Engineer: The target is the putative tRNA modification GTPase MnmE from Erysipelotrichaceae, possibly just one domain: MFENTIAAISTSLQDGAISIIRLSGDQAIEITQKIFDRNIMNAKSHTIHYGFIIDPDKNPVDEVLISIFRAPKTYTREDIVEINCHGGTFITRKILSMALSAGADLAKPGEFTQRAFYHGRIDLSQAEAVQDMIEASNNTAATMAIHGIKGSVKKITPTFD

The starting minibinder has 63 residues: QFEGLTYKEYIETRRKWARKQAKKYGWSKKKVKATMKKTKARAREINPDWDKEYAKYDKEDDQ

This is the structural model for those sequences.
């Protein structure tokens, strides 16, 4: 289990009017609760919640749909929250910044996949397939994340004679 | 191009969080500084293209 809860923008901003911010970790729901106007602390897994992201002055930032996924039946085997927002690039960055200020840390490239691999949700072949898709987008940071995954495999792979 | 946070934006969000933790739990200035050092180290794993921004921003931050 990882100590920190991570957050990142999960969709391509160049393609959509709706952006998704994903959180993964033990505090995913608690952190989202700090910036959301509805009570989600006891929400059941695989539920969707309509409401507003609110700033510290209780002013609405954007109208959102919050998807709740509780461990272990999630991609990372951790609690996952997805915030679907409408506000374009500026608002999406603002919501990400608010989540970080509330306690999430910014995900390293490929870190969601790295956690899925570490927790046994996917194998090395599946992790390499994700890397191939990321390299097709020419993302240098994603390439570094895959090198971290391969290093983790070497550490846990037993040596056979 | 990906339009995520800049290095400055990332560091400022983490500084706000660290200051909030320090106020809530009574962290020393030394602990806040150590926490921010770890944050800056993690930033290099988040985006290697921030390397040139690290030098500029970190110098200004230390002044």
């Amino acid at each position: 289990m990882f100590e920190n809860t991570i957050a990142a923008i999960s969709t391509s901003l160049q393609d959509g009017a709706i952006s998704i911010i994903r959180l993964s970790g033990d505090q995913a729901i608690e952190i989202t609760q700090k910036i959301f106007d509805r009570n989600i602390m006891n929400a059941k897994s695989h539920t969707i919640h309509y409401g507003f992201i609110i700033d510290p002055d209780k002013n609405p930032v954007d109208e959102v749909l919050i998807s709740i996924f509780r461990a272990p039946k999630t991609y990372t085997r951790e609690d996952i929250v997805e915030i679907n927002c409408h506000g374009g690039t500026f608002i999406t960055r603002k919501i990400l910044s608010m989540a970080l200020s509330a306690g999430a840390d910014l995900a390293k490239p490929g870190e969601f996949t790295q956690r899925a691999f570490y927790h046994g949700r996917i194998d090395l072949s599946q992790a390499e397939a994700v890397q191939d898709m990321i390299e097709a987008s020419n993302n240098t940071a994603a390439t570094m994340a895959i090198h971290g995954i391969k290093g983790s495999v070497k550490k846990i792979t037993p040596t056979f004679d | 191009q990906f339009e995520g946070l800049t290095y400055k934006e990332y560091i400022e969000t983490r500084r706000k969080w660290a200051r909030k933790q320090a106020k809530k739990y009574g962290w020393s200035k030394k602990k806040v500084k150590a926490t921010m050092k770890k944050t800056k180290a993690r930033a290099r794993e988040i985006n290697p293209d921030w390397d040139k921004e690290y030098a500029k921003y970190d110098k200004e931050d230390d002044q």

What is the site like?

Analyst: It includes a target helix bearing R93, L96, S97, L100 and S101, then a loop from G103 to P109, with E111 just beyond. All structures and binding changes here come from computer prediction, not laboratory measurement. The starting binder, our current lead, has no reliably placed pose.

Engineer: Is the binder swap I46→V likely to harm binding?

Analyst: Yes, it is predicted to. It trims a methyl group from the binder's second helix, but neither version docks convincingly, so contacts cannot say why. We keep the start.

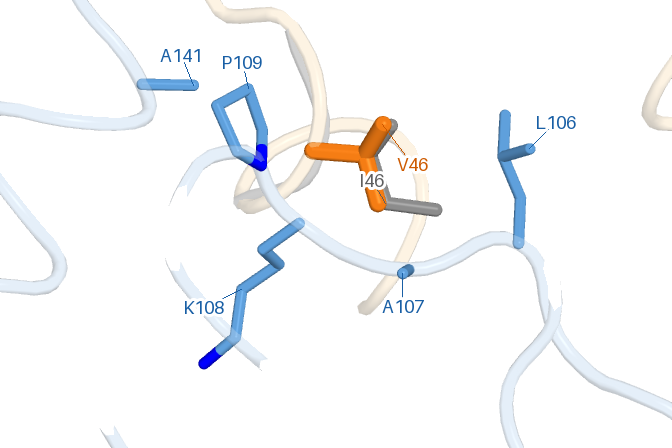
I46→V near target L106 and K108, with the old side chain gray, the new orange and target residues blue. In every panel, a dashed line is a polar contact in that particular model; the discussion ignores those that don't recur across predictions.

Engineer: Consider E3→L/Y10→H/R14→E. Does it raise, lower or preserve binding?

Analyst: It lowers predicted binding. The swaps remove a charge in the opening loop, and shrink a ring and reverse a charge in the first helix. With no dependable pose, the cause is unclear.

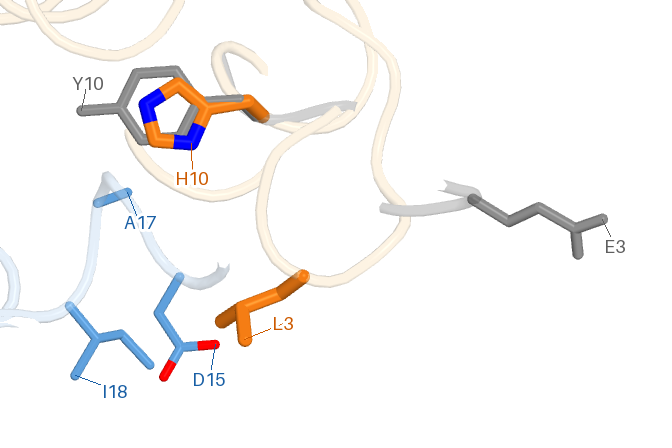
E3→L/Y10→H with target D15, A17 and I18, the old binder overlaid on the new pose.

Engineer: Any binding penalty from F2→Y/E3→T/W17→Y?

Analyst: None; a large bonus is predicted, and this becomes the current lead. A defined pose appears, with binder T3 against target L106 and binder Y17, in the first helix, lying over target S101, A102 and G103. Binder Y2 has no consistent partner. The smaller side chains at 3 and 17 may fit better, but no swap can take sole credit.

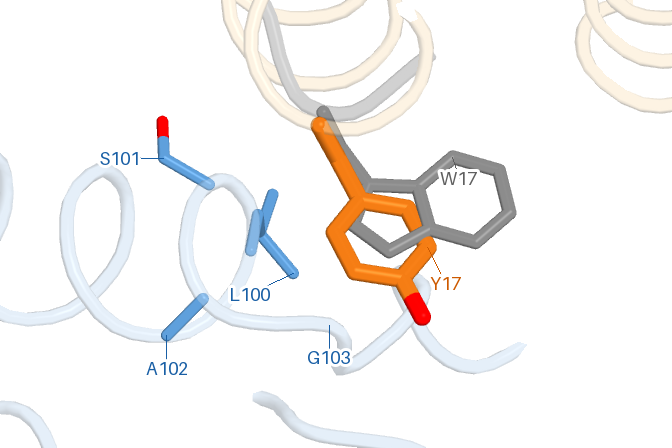
W17→Y beside target L100, S101, A102 and G103.

Engineer: Were the binder to carry I46→F, how would it fare?

Analyst: Likely far worse than the current lead. Binder I46 rests against target L106, and with phenylalanine the pose becomes uncertain. Both are hydrophobic, so shape probably matters here.

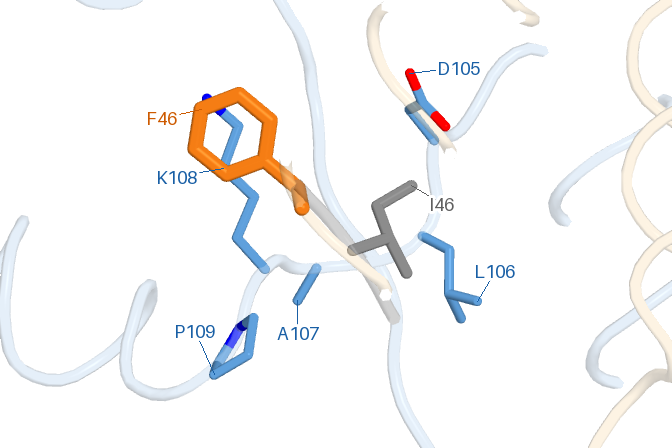
I46→F near target L106 and K108, the variant overlaid on the earlier pose.

Engineer: Before I order Y2→E/T13→I/Y17→W/K20→R, does it hurt?

Analyst: Yes, predicted binding suffers. Binder I13 adds target S101 to the threonine's contacts with S97 and L100, and binder R20 hydrogen-bonds to the S101 backbone that lysine only grazed. But binder W17 keeps only target G103, while binder R14 loses its bond to target L100's backbone and K16 loses target S101. Position 2 stays unengaged. Extra bulk may unseat the first helix.

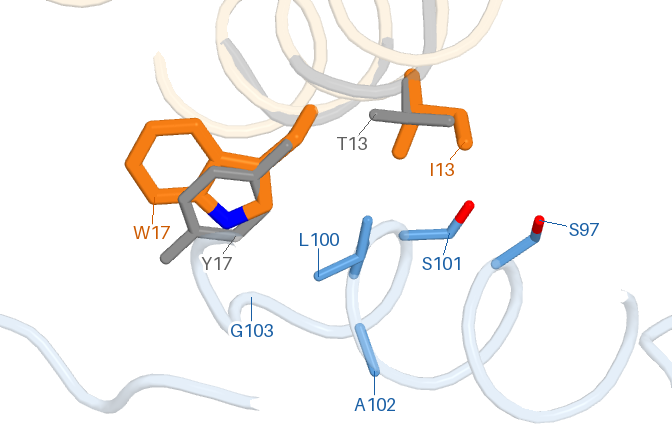
T13→I/Y17→W with target S97, L100, S101 and G103, the old binder overlaid on the new pose.

Engineer: How would you describe the impact of Y2→F/G4→A/I46→L?

Analyst: Strongly negative, most likely, with no trustworthy pose left. In the current lead, binder G4 hydrogen-bonds through its backbone to target R93, and alanine could restrict that loop. Leucine also reshapes the side chain facing target L106. Neither these nor the lost hydroxyl at 2 can be singled out.

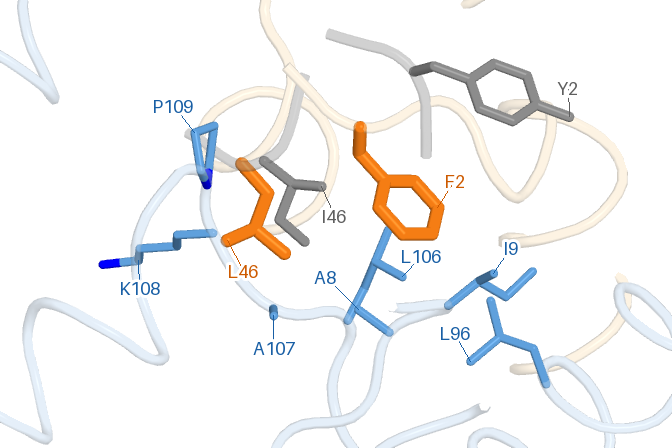
Y2→F/I46→L with target I9, L96, L106 and K108.

Engineer: Is L5→E likely to be harmful?

Analyst: Yes, the prediction is weaker binding. Binder L5, in the opening loop, leans on target L96. Glutamate finds no stable partner and the pose changes, presumably because a charge suits that hydrophobic surface poorly.

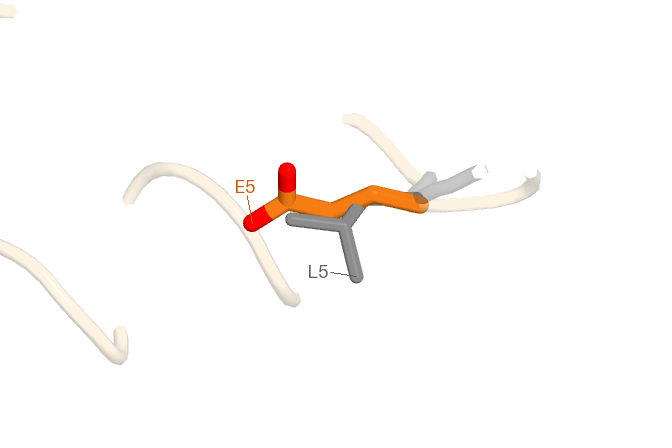
L5→E, with the old binder overlaid on the new pose.

Engineer: Does T13→A raise, lower or preserve binding?

Analyst: It raises predicted binding and becomes the current lead. Alanine keeps the contacts with target S97 and L100 and adds a hydrogen bond from its backbone to target S101. Binder L5 now reaches target R93, Y10 reaches target L100, and R14 bonds to target G103's backbone. The smaller side chain probably lets the helix settle closer.

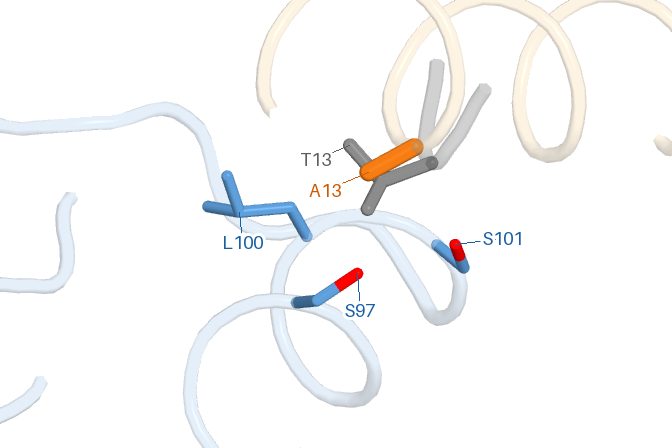
T13→A beside target S97, L100 and S101.

Engineer: Any penalty from K16→A/T35→H/D51→A?

Analyst: None predicted, and no bonus either, so the current lead stands. Binder position 16 only brushes target S101 either way. Positions 35 and 51, in the second and third helices, stay off the interface.

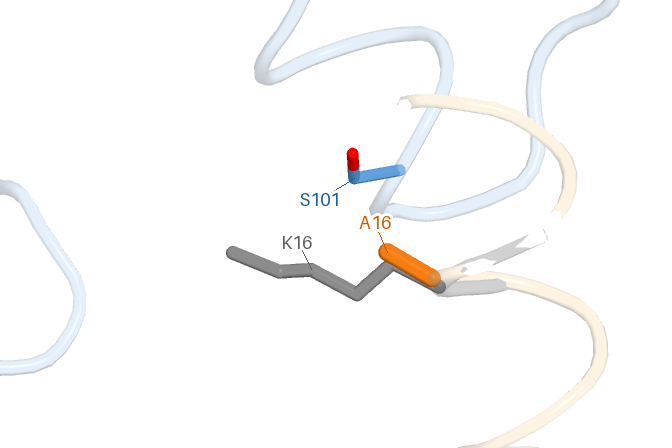
K16→A beside target S101.

Engineer: How would the binder fare with Y10→K/A13→M/R14→E/P48→E?

Analyst: Likely much worse, and it no longer docks convincingly. In the current lead, binder Y10 lies against target L100 and L106 and hydrogen-bonds to D105. Binder R14 forms a salt bridge with target D105 and bonds to the backbone of L100, G103 and A104. Glutamate there could repel D105, and methionine could crowd position 13, though the effects are inseparable. Binder P48 has no lasting contact to lose.

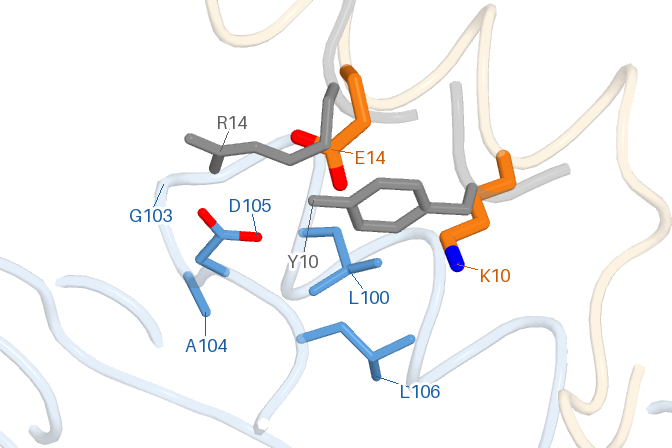
Y10→K/R14→E near target L100, D105 and L106, the variant overlaid on the earlier pose.

Engineer: Before I order Y2→E/A13→I/Y17→W, does binding suffer?

Analyst: Yes, heavily, by prediction. Binder E2 gains contact with target L13, including a backbone hydrogen bond. However, binder I13 lacks alanine's bond to target S101, and W17 again touches only target G103. Binder L5 loses target R93, Y10 loses target L100, and R14 loses its bond to that leucine's backbone. As in round five, bulk at 13 and 17 is a plausible cause.

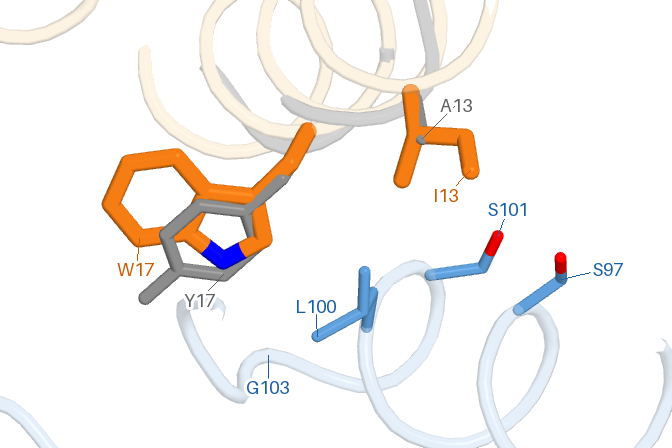
A13→I/Y17→W with target S97, L100, S101 and G103, the old binder overlaid on the new pose.

Engineer: What is the impact of K16→A/D49→E/D51→A/Y54→R?

Analyst: Positive, most likely, and all four carry into the current lead. Position 16 still just skims target S101, and the three third-helix positions have no persistent target contact. Binder W50 now meets target L106, although A13 loses target S97 and R14 loses its bond to target L100. The third helix may shift, but the contacts don't fully explain the gain.

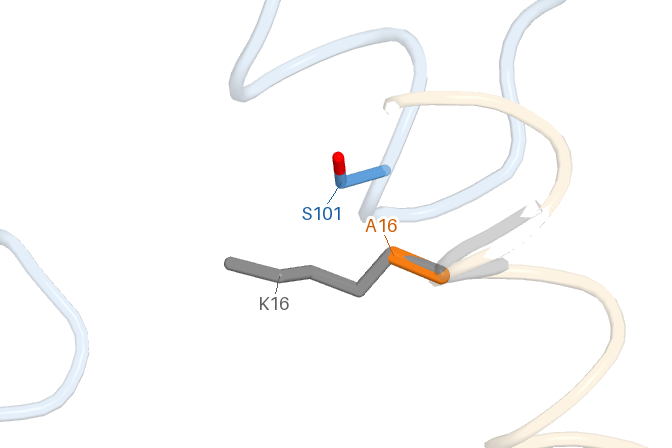
K16→A next to target S101.

Engineer: Is L5→Y/R14→F/E45→Y/I46→V likely to do harm?

Analyst: Yes, a great deal is predicted. The binder moves to a different surface, with F14 against target I18, I48, L65 and N84, V46 against target H46 and F69, and Y5 grazing target H46 and T47. It gives up the salt bridges from binder R14 to target D105 and from binder E45 to target K108. Those charge pairs probably help specify the original pose.

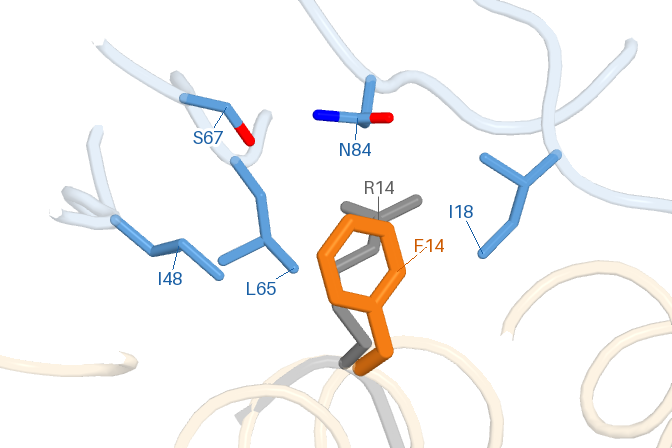
R14→F with target I18, I48, L65 and N84, the old binder overlaid on the new pose.

Engineer: Consider E9→Q/R42→L/I46→V. Does it raise, lower or preserve binding?

Analyst: It sharply lowers predicted binding and leaves the pose unresolved. In the current lead, binder E9 pairs with target R93. Binder R42, in the second helix, forms salt bridges with target D105 and E111 and bonds to the L106 backbone, despite the nearby positive K108. Glutamine and leucine cannot make those salt bridges, though valine may share the blame.

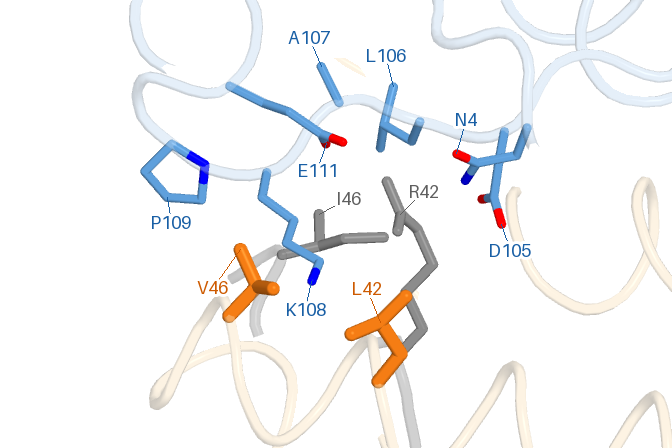
R42→L/I46→V near target D105, L106, K108 and E111, the variant overlaid on the earlier pose.

Engineer: Any penalty from Y10→H/A13→E/I46→A?

Analyst: Yes, a large predicted penalty, with no reliable pose. Histidine may fall short of target D105, glutamate puts a charge beside target L100, and alanine removes most of the side chain touching target L106 and K108. Any could contribute.

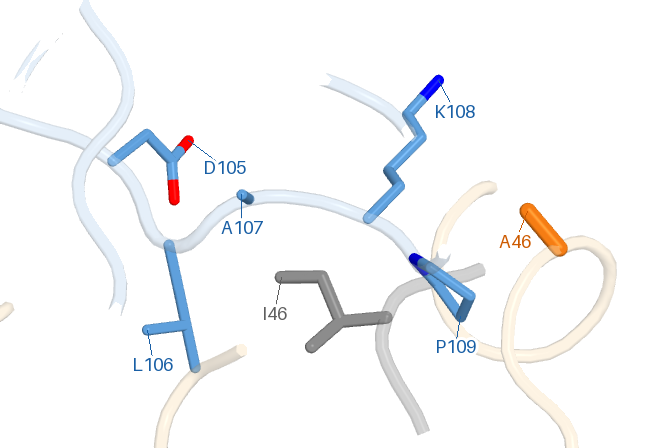
I46→A near target L106 and K108, the variant overlaid on the earlier pose.

Engineer: How would it fare carrying R14→Y/Y17→W/W50→F?

Analyst: Likely far worse than the current lead, again without convincing docking. Tyrosine cannot replace binder R14's salt bridge to target D105, tryptophan may sit poorly over target S101 to G103, and phenylalanine offers target L106 less surface. Their shares are unknown.

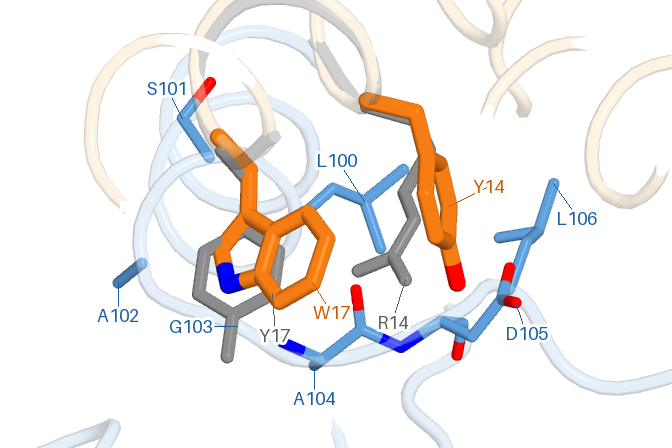
R14→Y/Y17→W near target S101, G103 and D105, the variant overlaid on the earlier pose.

Engineer: Which design comes out best?

Analyst: The one from round twelve, carrying F2→Y/E3→T/T13→A/K16→A/W17→Y/D49→E/D51→A/Y54→R. It is predicted to bind far better than the start, with a confidently modelled interface: QYTGLTYKEYIEARRAYARKQAKKYGWSKKKVKATMKKTKARAREINPEWAKERAKYDKEDDQ

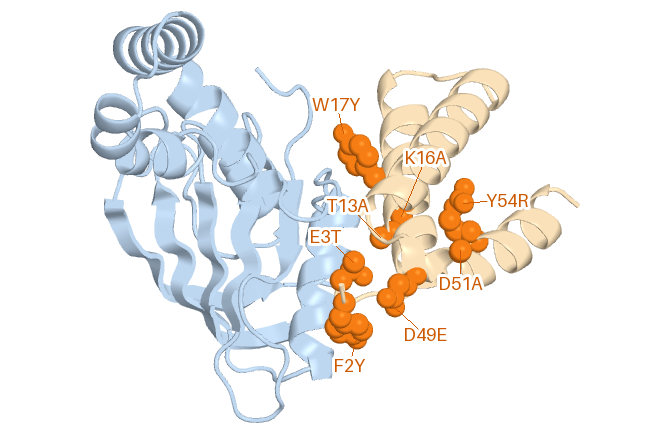
The whole final complex, with the target pale blue, the binder pale orange and side chains differing from the start as orange spheres.

Engineer: So what does this target want from a binder?

Analyst: The predictions favor close, mostly hydrophobic cover of its exposed leucines: binder L5 on target L96, Y10 and A13 on target L100, and T3, Y10, I46 and W50 around target L106. They favor a small residue at binder 13 and tyrosine over tryptophan at 17, where the first helix meets the target's helix end and binder K20 bonds to target S101's backbone.

Around that, they favor complementary charges: binder E9 for target R93, R14 and R42 for target D105, with R42 also reaching E111, and binder E45 for target K108. Arginine at 14 also bonds to the backbone of the target's loop.

Single swaps most clearly support alanine at binder 13, leucine at 5 and isoleucine at 46; the other preferences rest on contacts and grouped swaps. The predictions argue against a charge at 5, bulk at 13 or 17, reshaping 46, and removing the paired charges.